# Mutational analysis of a nanobody designed against the immunity protein CdiI

The starting design is a 125-residue nanobody (VHH) that sits against a set of β-strands and neighbouring loops on the bacterial immunity protein CdiI. All structures and binding effects reported here are computed, and none is measured.

Target sequence: MNMEEILNPVEIAIDNEDSDDGFFSVGFILNFDVDQVPHNIGLCRDAYENPDSIYVEPDDQIYGFRTRNASFTVNELILTISLHDENKFYWDGSKSVRIKLDPKKKDDAVACLRRIFDLQP

Starting binder sequence: QVQLVESGGGSVQAGGSLRLSCAASGKTDDISSMGWFRQAPGKEREGVAALIRVVGFTYYADSVKGRFTVSLDNAKNTVYLQMNSLKPEDTALYYCAARVRESFPLLQPSRYEYWGQGTQVTVSA

The predicted pose of the binder on its target:
Amino acid sequence: MNMEEILNPVEIAIDNEDSDDGFFSVGFILNFDVDQVPHNIGLCRDAYENPDSIYVEPDDQIYGFRTRNASFTVNELILTISLHDENKFYWDGSKSVRIKLDPKKKDDAVACLRRIFDLQP
Amino acid sequence: QVQLVESGGGSVQAGGSLRLSCAASGKTDDISSMGWFRQAPGKEREGVAALIRVVGFTYYADSVKGRFTVSLDNAKNTVYLQMNSLKPEDTALYYCAARVRESFPLLQPSRYEYWGQGTQVTVSA
């Protein structure tokens, strides 16, 4: 059920390098079997081109969406991403997803997520 | 610097198979992922498949999942795209691409730094 489901990524990719392009992303590879749903979730923000929105792409671009109203919390190692607009995650229609972070990557992931979620009107 | 050279394109009838190769040279140890992209006439370039080297993760566009397989031969620094059950809509110029910094989305062309020349795949009905 939704409340007990915590996704366990096999890999977390973090692009928080300060670069001239202002692009930040965190990606979660959830399963090497691409028939599993979801098998990856990516979040990114282009602070120069689209500073007021986050792009979220689970699995394939056809399921991707932009949101102007979302938040994240981290309690111990559990990341919760919550959608506060009309968007829903495509596989179950839910408004949130819970992801266990790798302890070695937690601080870097949170730092990058703060940049991704720091929307500029 | 990374140089990418594709090969293996050609013409085939629907239902057939082709195998594309992309040989990488130069500073190949810096490559984090490699992928295949394609562009049909009048369409934008789209992602087909990608491989993340460190973990061996492979990712496919839904339109090719189950039919195409990406693989890597680290000893030859060569990525392959095995294309089975080909359809006329697979007709496109296929590009190999590589990047040194991992980011998401996995198949976003603008996040890839190095590109091959392209190899044509034509699938006839």

Residues are numbered sequentially along each chain, not by an antibody scheme. In the binder's CDR3, F104 lies across target A13, G27, I29 and G42, P105 rests on target Y55 and E57, and R101 and R111 form salt bridges with target D15 and D21. In CDR2, V55 and F57 meet target F32, while Y59 reaches target H39, D59 and D60. Binder framework residues D62 and K65 add hydrogen bonds.

Each step mutates the parent sequence, meaning the best design so far, and is judged against it.

## 1. L107->Y

Binder L107, in CDR3, has no stable contact with the target. With L107->Y, predicted affinity falls sharply, and the parent sequence is retained.

The variant cannot be placed on the target with confidence. Since the leucine has no contact to lose, the contacts do not explain the result.

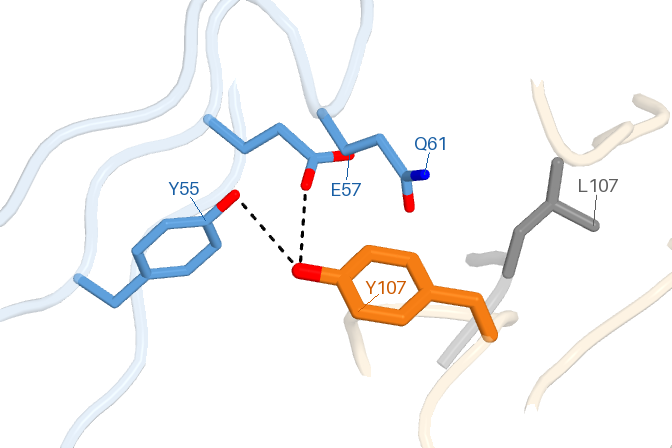
L107->Y is shown near target Y55, E57 and Q61, with the old side chain in gray, the new one in orange and target residues in blue. These views use one predicted model apiece and draw its polar contacts as dashes; only those that persist from model to model count as bonds in the text.

## 2. E102->D

Binder E102, in CDR3, grazes target A13, I14 and D15. Relative to the parent sequence, E102->D probably binds about the same, and it is not adopted.

The aspartate still brushes target A13 and D15, and binder R101 gains a salt bridge with target E17. Shortening the side chain while keeping its negative charge appears to be tolerated.

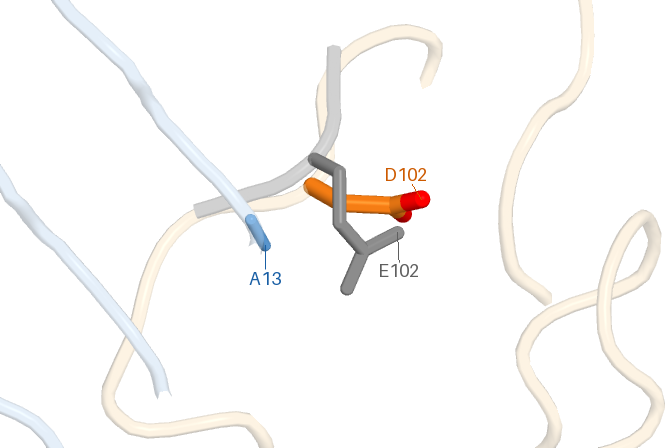
E102->D is shown beside target A13.

## 3. P105->R

Binder P105, in CDR3, rests against target Y55 and E57. Once P105->R is introduced, the modelled interaction weakens greatly, so proline stays.

No reliable binding pose emerges. Arginine could in principle pair with target E57, but it gives up a compact nonpolar ring that restrains the backbone and may hold the loop in shape.

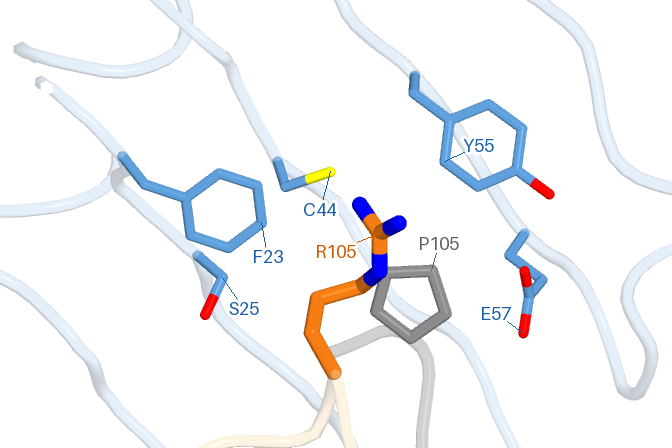
P105->R is shown with target F23, S25, C44, Y55 and E57.

## 4. F57->L

Binder F57, in CDR2, lies against target I29 and F32. The likely effect of F57->L is a loss of affinity, and the parent sequence is unchanged.

Leucine keeps the contact with target F32 but loses I29. The smaller side chain is still hydrophobic, yet it probably cannot span this patch as the aromatic ring does.

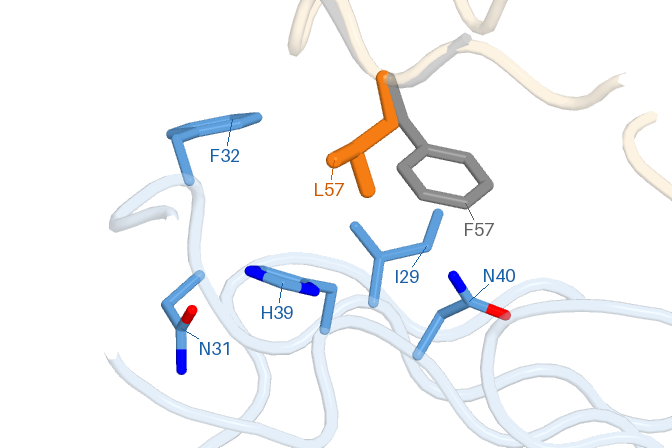
F57->L is shown with target I29, N31, F32, H39 and N40, with the old binder laid onto the new pose.

## 5. G56->K

Binder G56, in CDR2, makes only glancing contact with target F32. The G56->K binder is predicted to be far looser than the parent sequence and is discarded.

Its position on the target is uncertain. Glycine permits backbone angles that other residues disfavor, so lysine may distort the turn between binder V55 and F57.

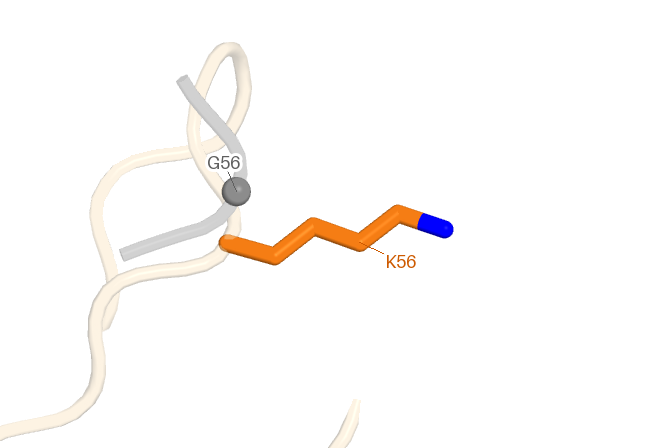
G56->K is shown with no target residue close enough to be drawn.

## 6. E102->G

This mutation removes the side chain of binder E102, which lightly touches target A13, I14 and D15. The E102->G variant is expected to lose affinity and is not kept.

No dependable pose is found. Since aspartate is tolerated here, the lost negative charge may be responsible, perhaps together with the added flexibility of glycine.

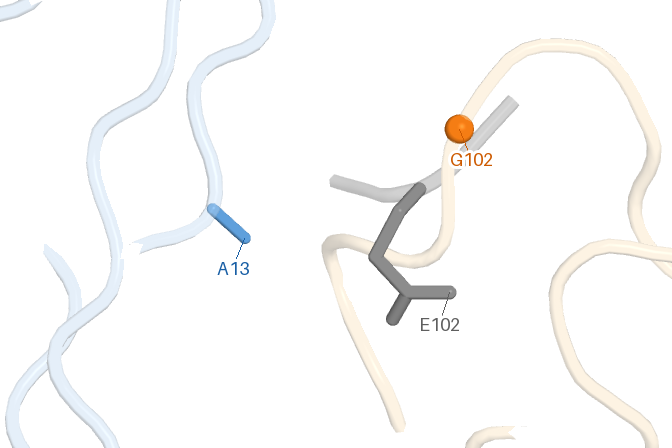
E102->G is shown beside target A13, with the variant laid onto the earlier design's pose.

## 7. Q108->M

Binder Q108, in CDR3, holds no consistent contact with the target. With Q108->M, affinity will probably increase, and the variant becomes the parent sequence.

Methionine settles against target F23 and Y55. Its flexible, nonpolar side chain likely suits these aromatic rings better than a polar amide, extending the hydrophobic contact beside binder P105.

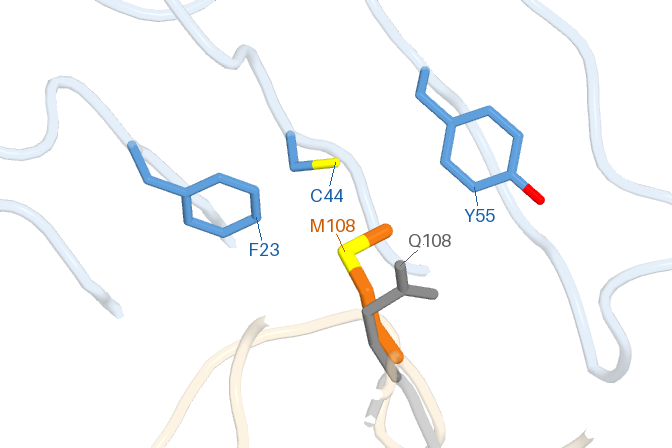
Q108->M is shown with target F23, C44 and Y55.

## 8. F104->I

Binder F104 covers target A13, G27, I29, N40 and G42, and makes a backbone-mediated hydrogen bond with target S25. Relative to the parent sequence, F104->I probably binds far worse, so phenylalanine is retained.

Isoleucine keeps target A13, G27 and I29 but loses N40, G42 and the S25 bond. Elsewhere, binder R111 loses its salt bridge with target D15, and binder E102 approaches the like-charged target E11. The target's glycines probably leave a shallow floor that a broad, flat ring covers better than a branched chain.

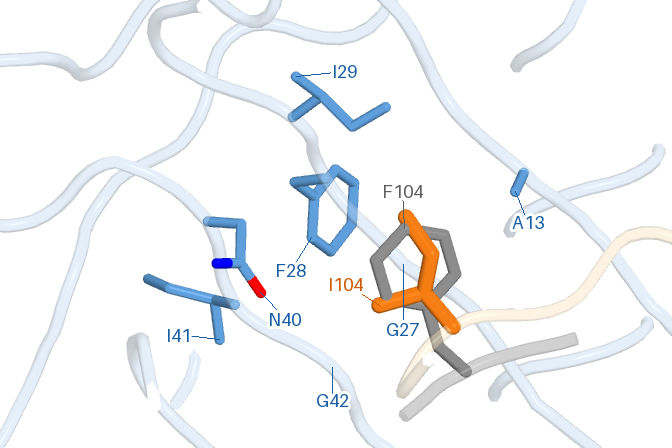
F104->I is shown with target A13, G27, I29, N40 and G42.

## 9. M108->E

Binder M108 sits against target F23 and Y55. Once M108->E is introduced, the predicted interaction weakens severely, and methionine stays.

Glutamate makes no lasting contact. Binder Y59 gains a hydrogen bond to target E57, but binder Y59 and D62 both lose theirs to target D60. A carboxylate is probably a poor partner for aromatic rings on an already acidic surface.

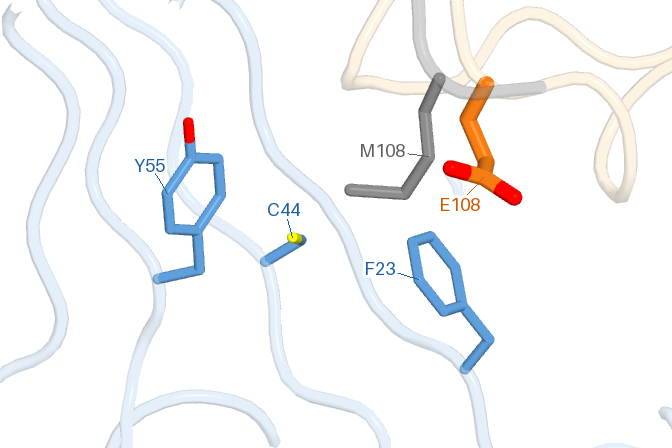
M108->E is shown with target F23, C44 and Y55.

## 10. R101->P

Binder R101, in CDR3, lies along target D15 and E17 and forms a salt bridge with D15. The likely effect of R101->P is a large loss of affinity, and the mutation is dropped.

Proline does not engage the target. New contacts from binder E102 to target A13, and from binder S103 to target D15, do not compensate. The acidic patch probably favors a positive partner, and proline may also strain the loop.

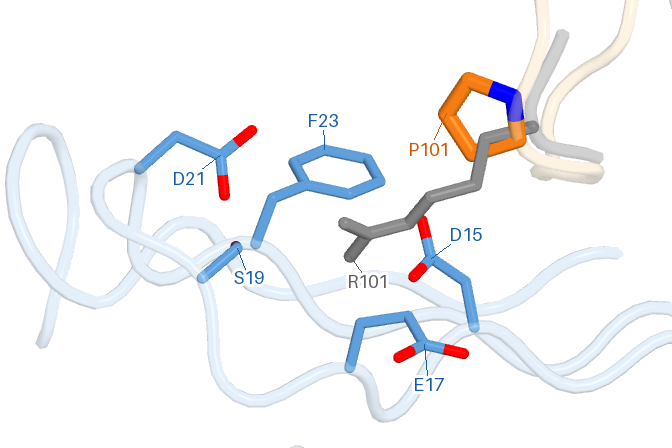
R101->P is shown with target D15, E17, S19, D21 and F23.

## 11. L107->Y

The mutation from step 1 is repeated in a parent sequence that now carries M108, where binder L107 still lacks a stable target contact. The L107->Y binder is predicted to be tighter and becomes the new parent sequence.

Tyrosine lies against target D60 and Q61. Binder G47 gains a backbone hydrogen bond with target Q61, and binder S103 bonds to target D15 and S25. Binder F57 loses target I29, and binder Y59 loses target D59.

The only difference from step 1 is methionine at binder position 108. It plausibly anchors the loop so that the larger ring can reach the target.

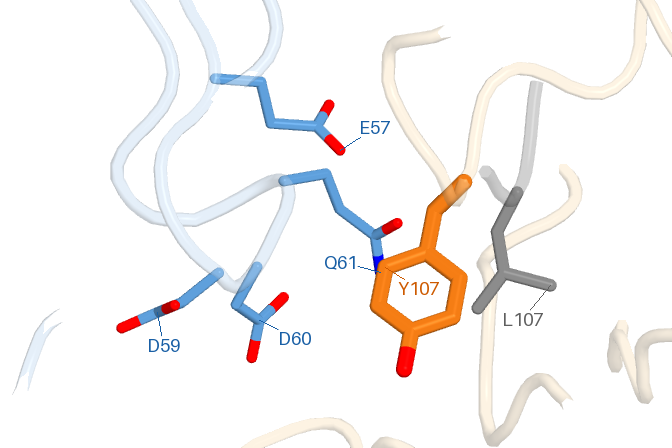
L107->Y is shown with target E57, D59, D60 and Q61.

## 12. E102->Q

Binder E102 still only skims target A13, I14 and D15. The E102->Q variant is expected to lose much of its affinity, so glutamate is kept.

The model finds no trustworthy pose. Glutamine is close in size to glutamate, which, together with steps 2 and 6, points to charge as the relevant property. The faint target contacts do not explain this, and the carboxylate may instead help organize CDR3.

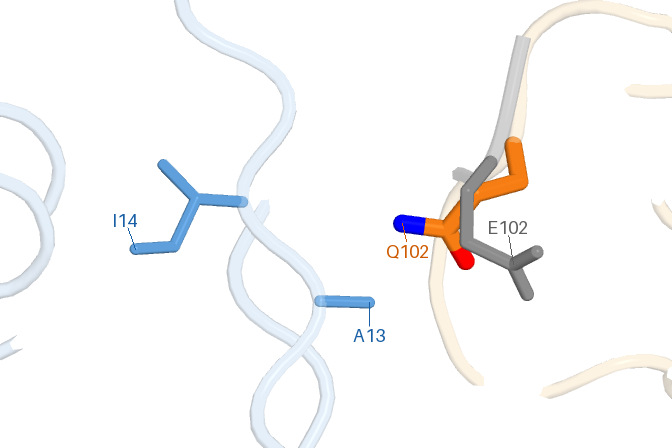
E102->Q is shown with target A13 and I14, with the variant laid onto the earlier design's pose.

## 13. S32->Y

Binder S32, in CDR1, makes no persistent contact with the target. With S32->Y, predicted affinity increases, and the mutation is carried forward.

Tyrosine just reaches target A13 and I29. Binder F57 regains target I29 and binder D62 meets target I62, while binder R101 loses its packing against target D15 and binder S103 its bond to target S25. With so little direct contact, the benefit may come from supporting the neighbouring loops.

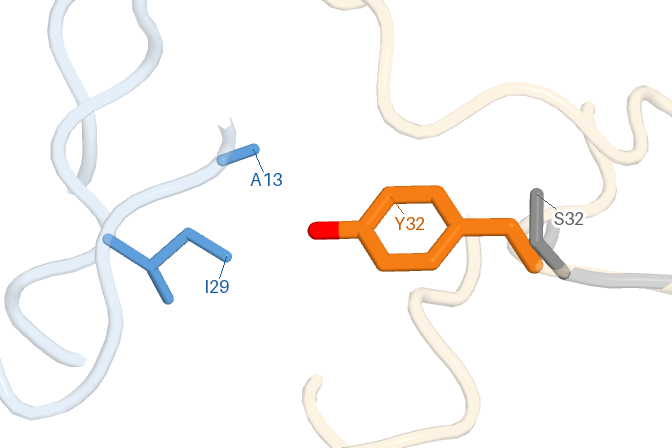
S32->Y is shown with target A13 and I29.

## 14. D30->S

Binder D30, in CDR1, has no regular contact with the target. Relative to the parent sequence, D30->S probably binds about the same, and it is not adopted.

Serine also stays clear of the target. The position appears to lie outside the interface, where removing a charge matters little.

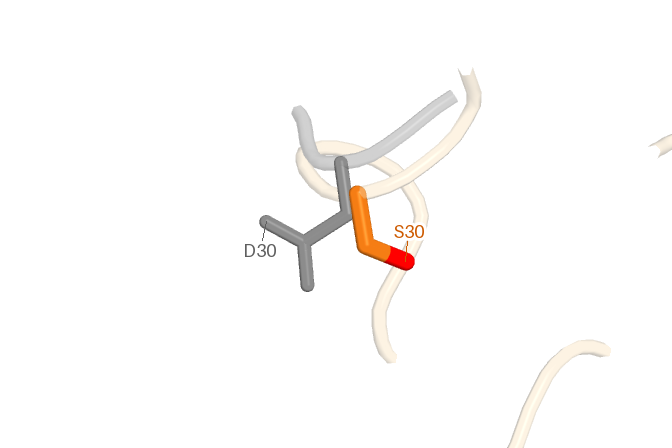
D30->S is shown with no target residue near enough to be drawn.

## 15. P105->W

Binder P105 now contacts target C44, Y55 and E57. Once P105->W is introduced, the modelled interaction weakens, and the parent sequence stands.

Tryptophan keeps those partners, adds target F23, G42 and L43, and packs and hydrogen-bonds with target S25. However, the pose shifts. Binder Y32 gains a bond to target E11, but binder G47 loses its bond to target Q61, and binder I52 and V55 leave target I29. The bulky ring probably gains local contact at the expense of the wider fit.

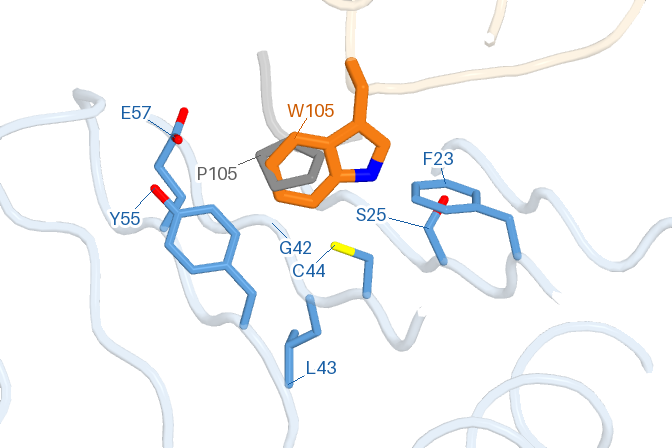
P105->W is shown with target F23, S25, G42, L43, C44, Y55 and E57.

## 16. Y32->F

Binder Y32 sits at the edge of target A13 and I29, and this mutation removes only its hydroxyl. The likely effect of Y32->F is a loss of affinity, so tyrosine is retained.

Phenylalanine presses against target A13, while binder D62 loses contact with target I62. The hydroxyl seems to matter, although no hydrogen bond to the target in the parent sequence accounts for it.

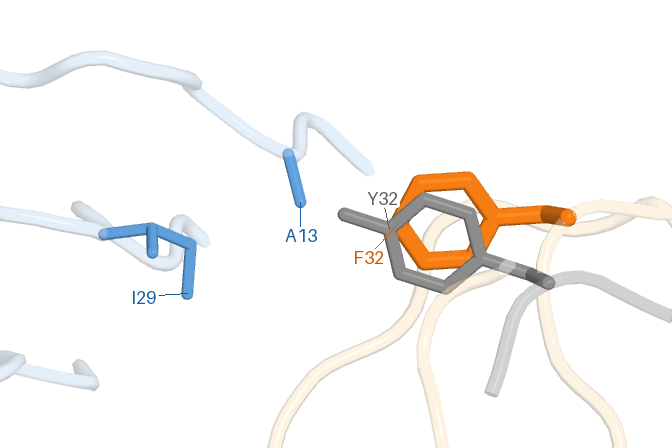
Y32->F is shown with target A13 and I29.

## 17. P105->S

This mutation puts a small polar residue in place of binder P105, which rests on target C44, Y55 and E57. The P105->S binder is predicted to be far looser than the parent sequence and is discarded.

It has no well-defined pose. Large, small and charged replacements all fare worse here, suggesting that proline supplies both rigidity and a nonpolar surface of suitable size.

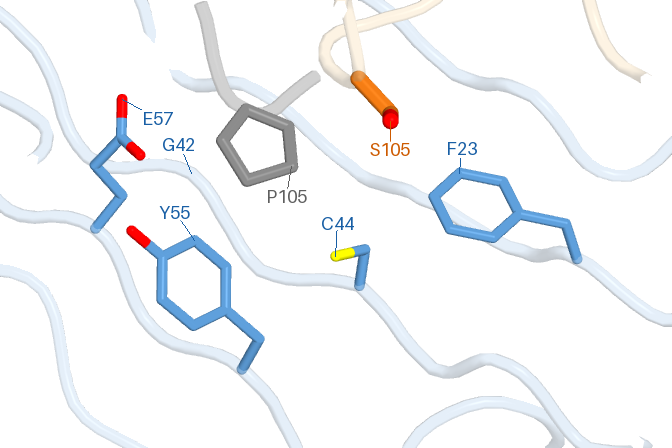
P105->S is shown with target F23, G42, C44, Y55 and E57.

## The final design and what the target favors

The best design comes from step 13 and carries S32->Y + L107->Y + Q108->M. It is predicted to bind far better than the starting design, with a confidently modelled interface.

Final binder sequence: QVQLVESGGGSVQAGGSLRLSCAASGKTDDIYSMGWFRQAPGKEREGVAALIRVVGFTYYADSVKGRFTVSLDNAKNTVYLQMNSLKPEDTALYYCAARVRESFPLYMPSRYEYWGQGTQVTVSA

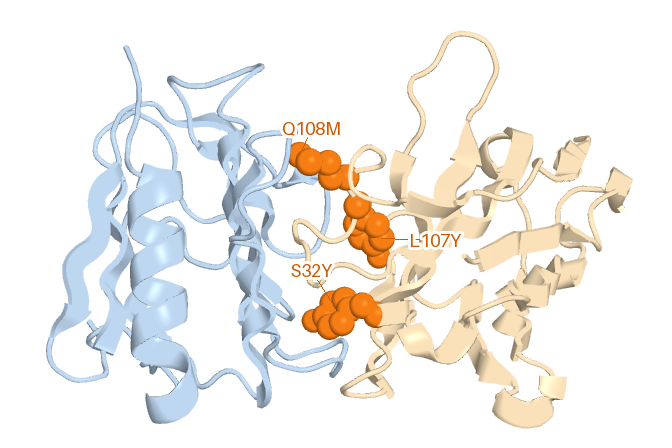
The whole final complex is shown with the target in pale blue, the binder in pale orange and the side chains that differ from the start as orange spheres.

The predictions favor an interface carried mainly by CDR3, with a flat aromatic ring at binder position 104 over target G27 and G42, proline at 105 against target Y55, and methionine at 108 on target F23, C44 and Y55. Tyrosine at binder position 107, beside target D60, helps when M108 is present but not with Q108. Binder R101 and R111 supply positive charge to target D15, with R111 also reaching target D21, while binder position 102 favors an acidic residue.

Outside CDR3, the predictions favor phenylalanine at binder position 57 against target I29, glycine at 56 and tyrosine at 32, whereas position 30 accepts either aspartate or serine. They disfavor shrinking the binder's aromatic side chains at 57 or 104, placing an acid at 108, removing the charge at 101 or 102, and replacing the proline at 105, even with a residue that touches more of the target.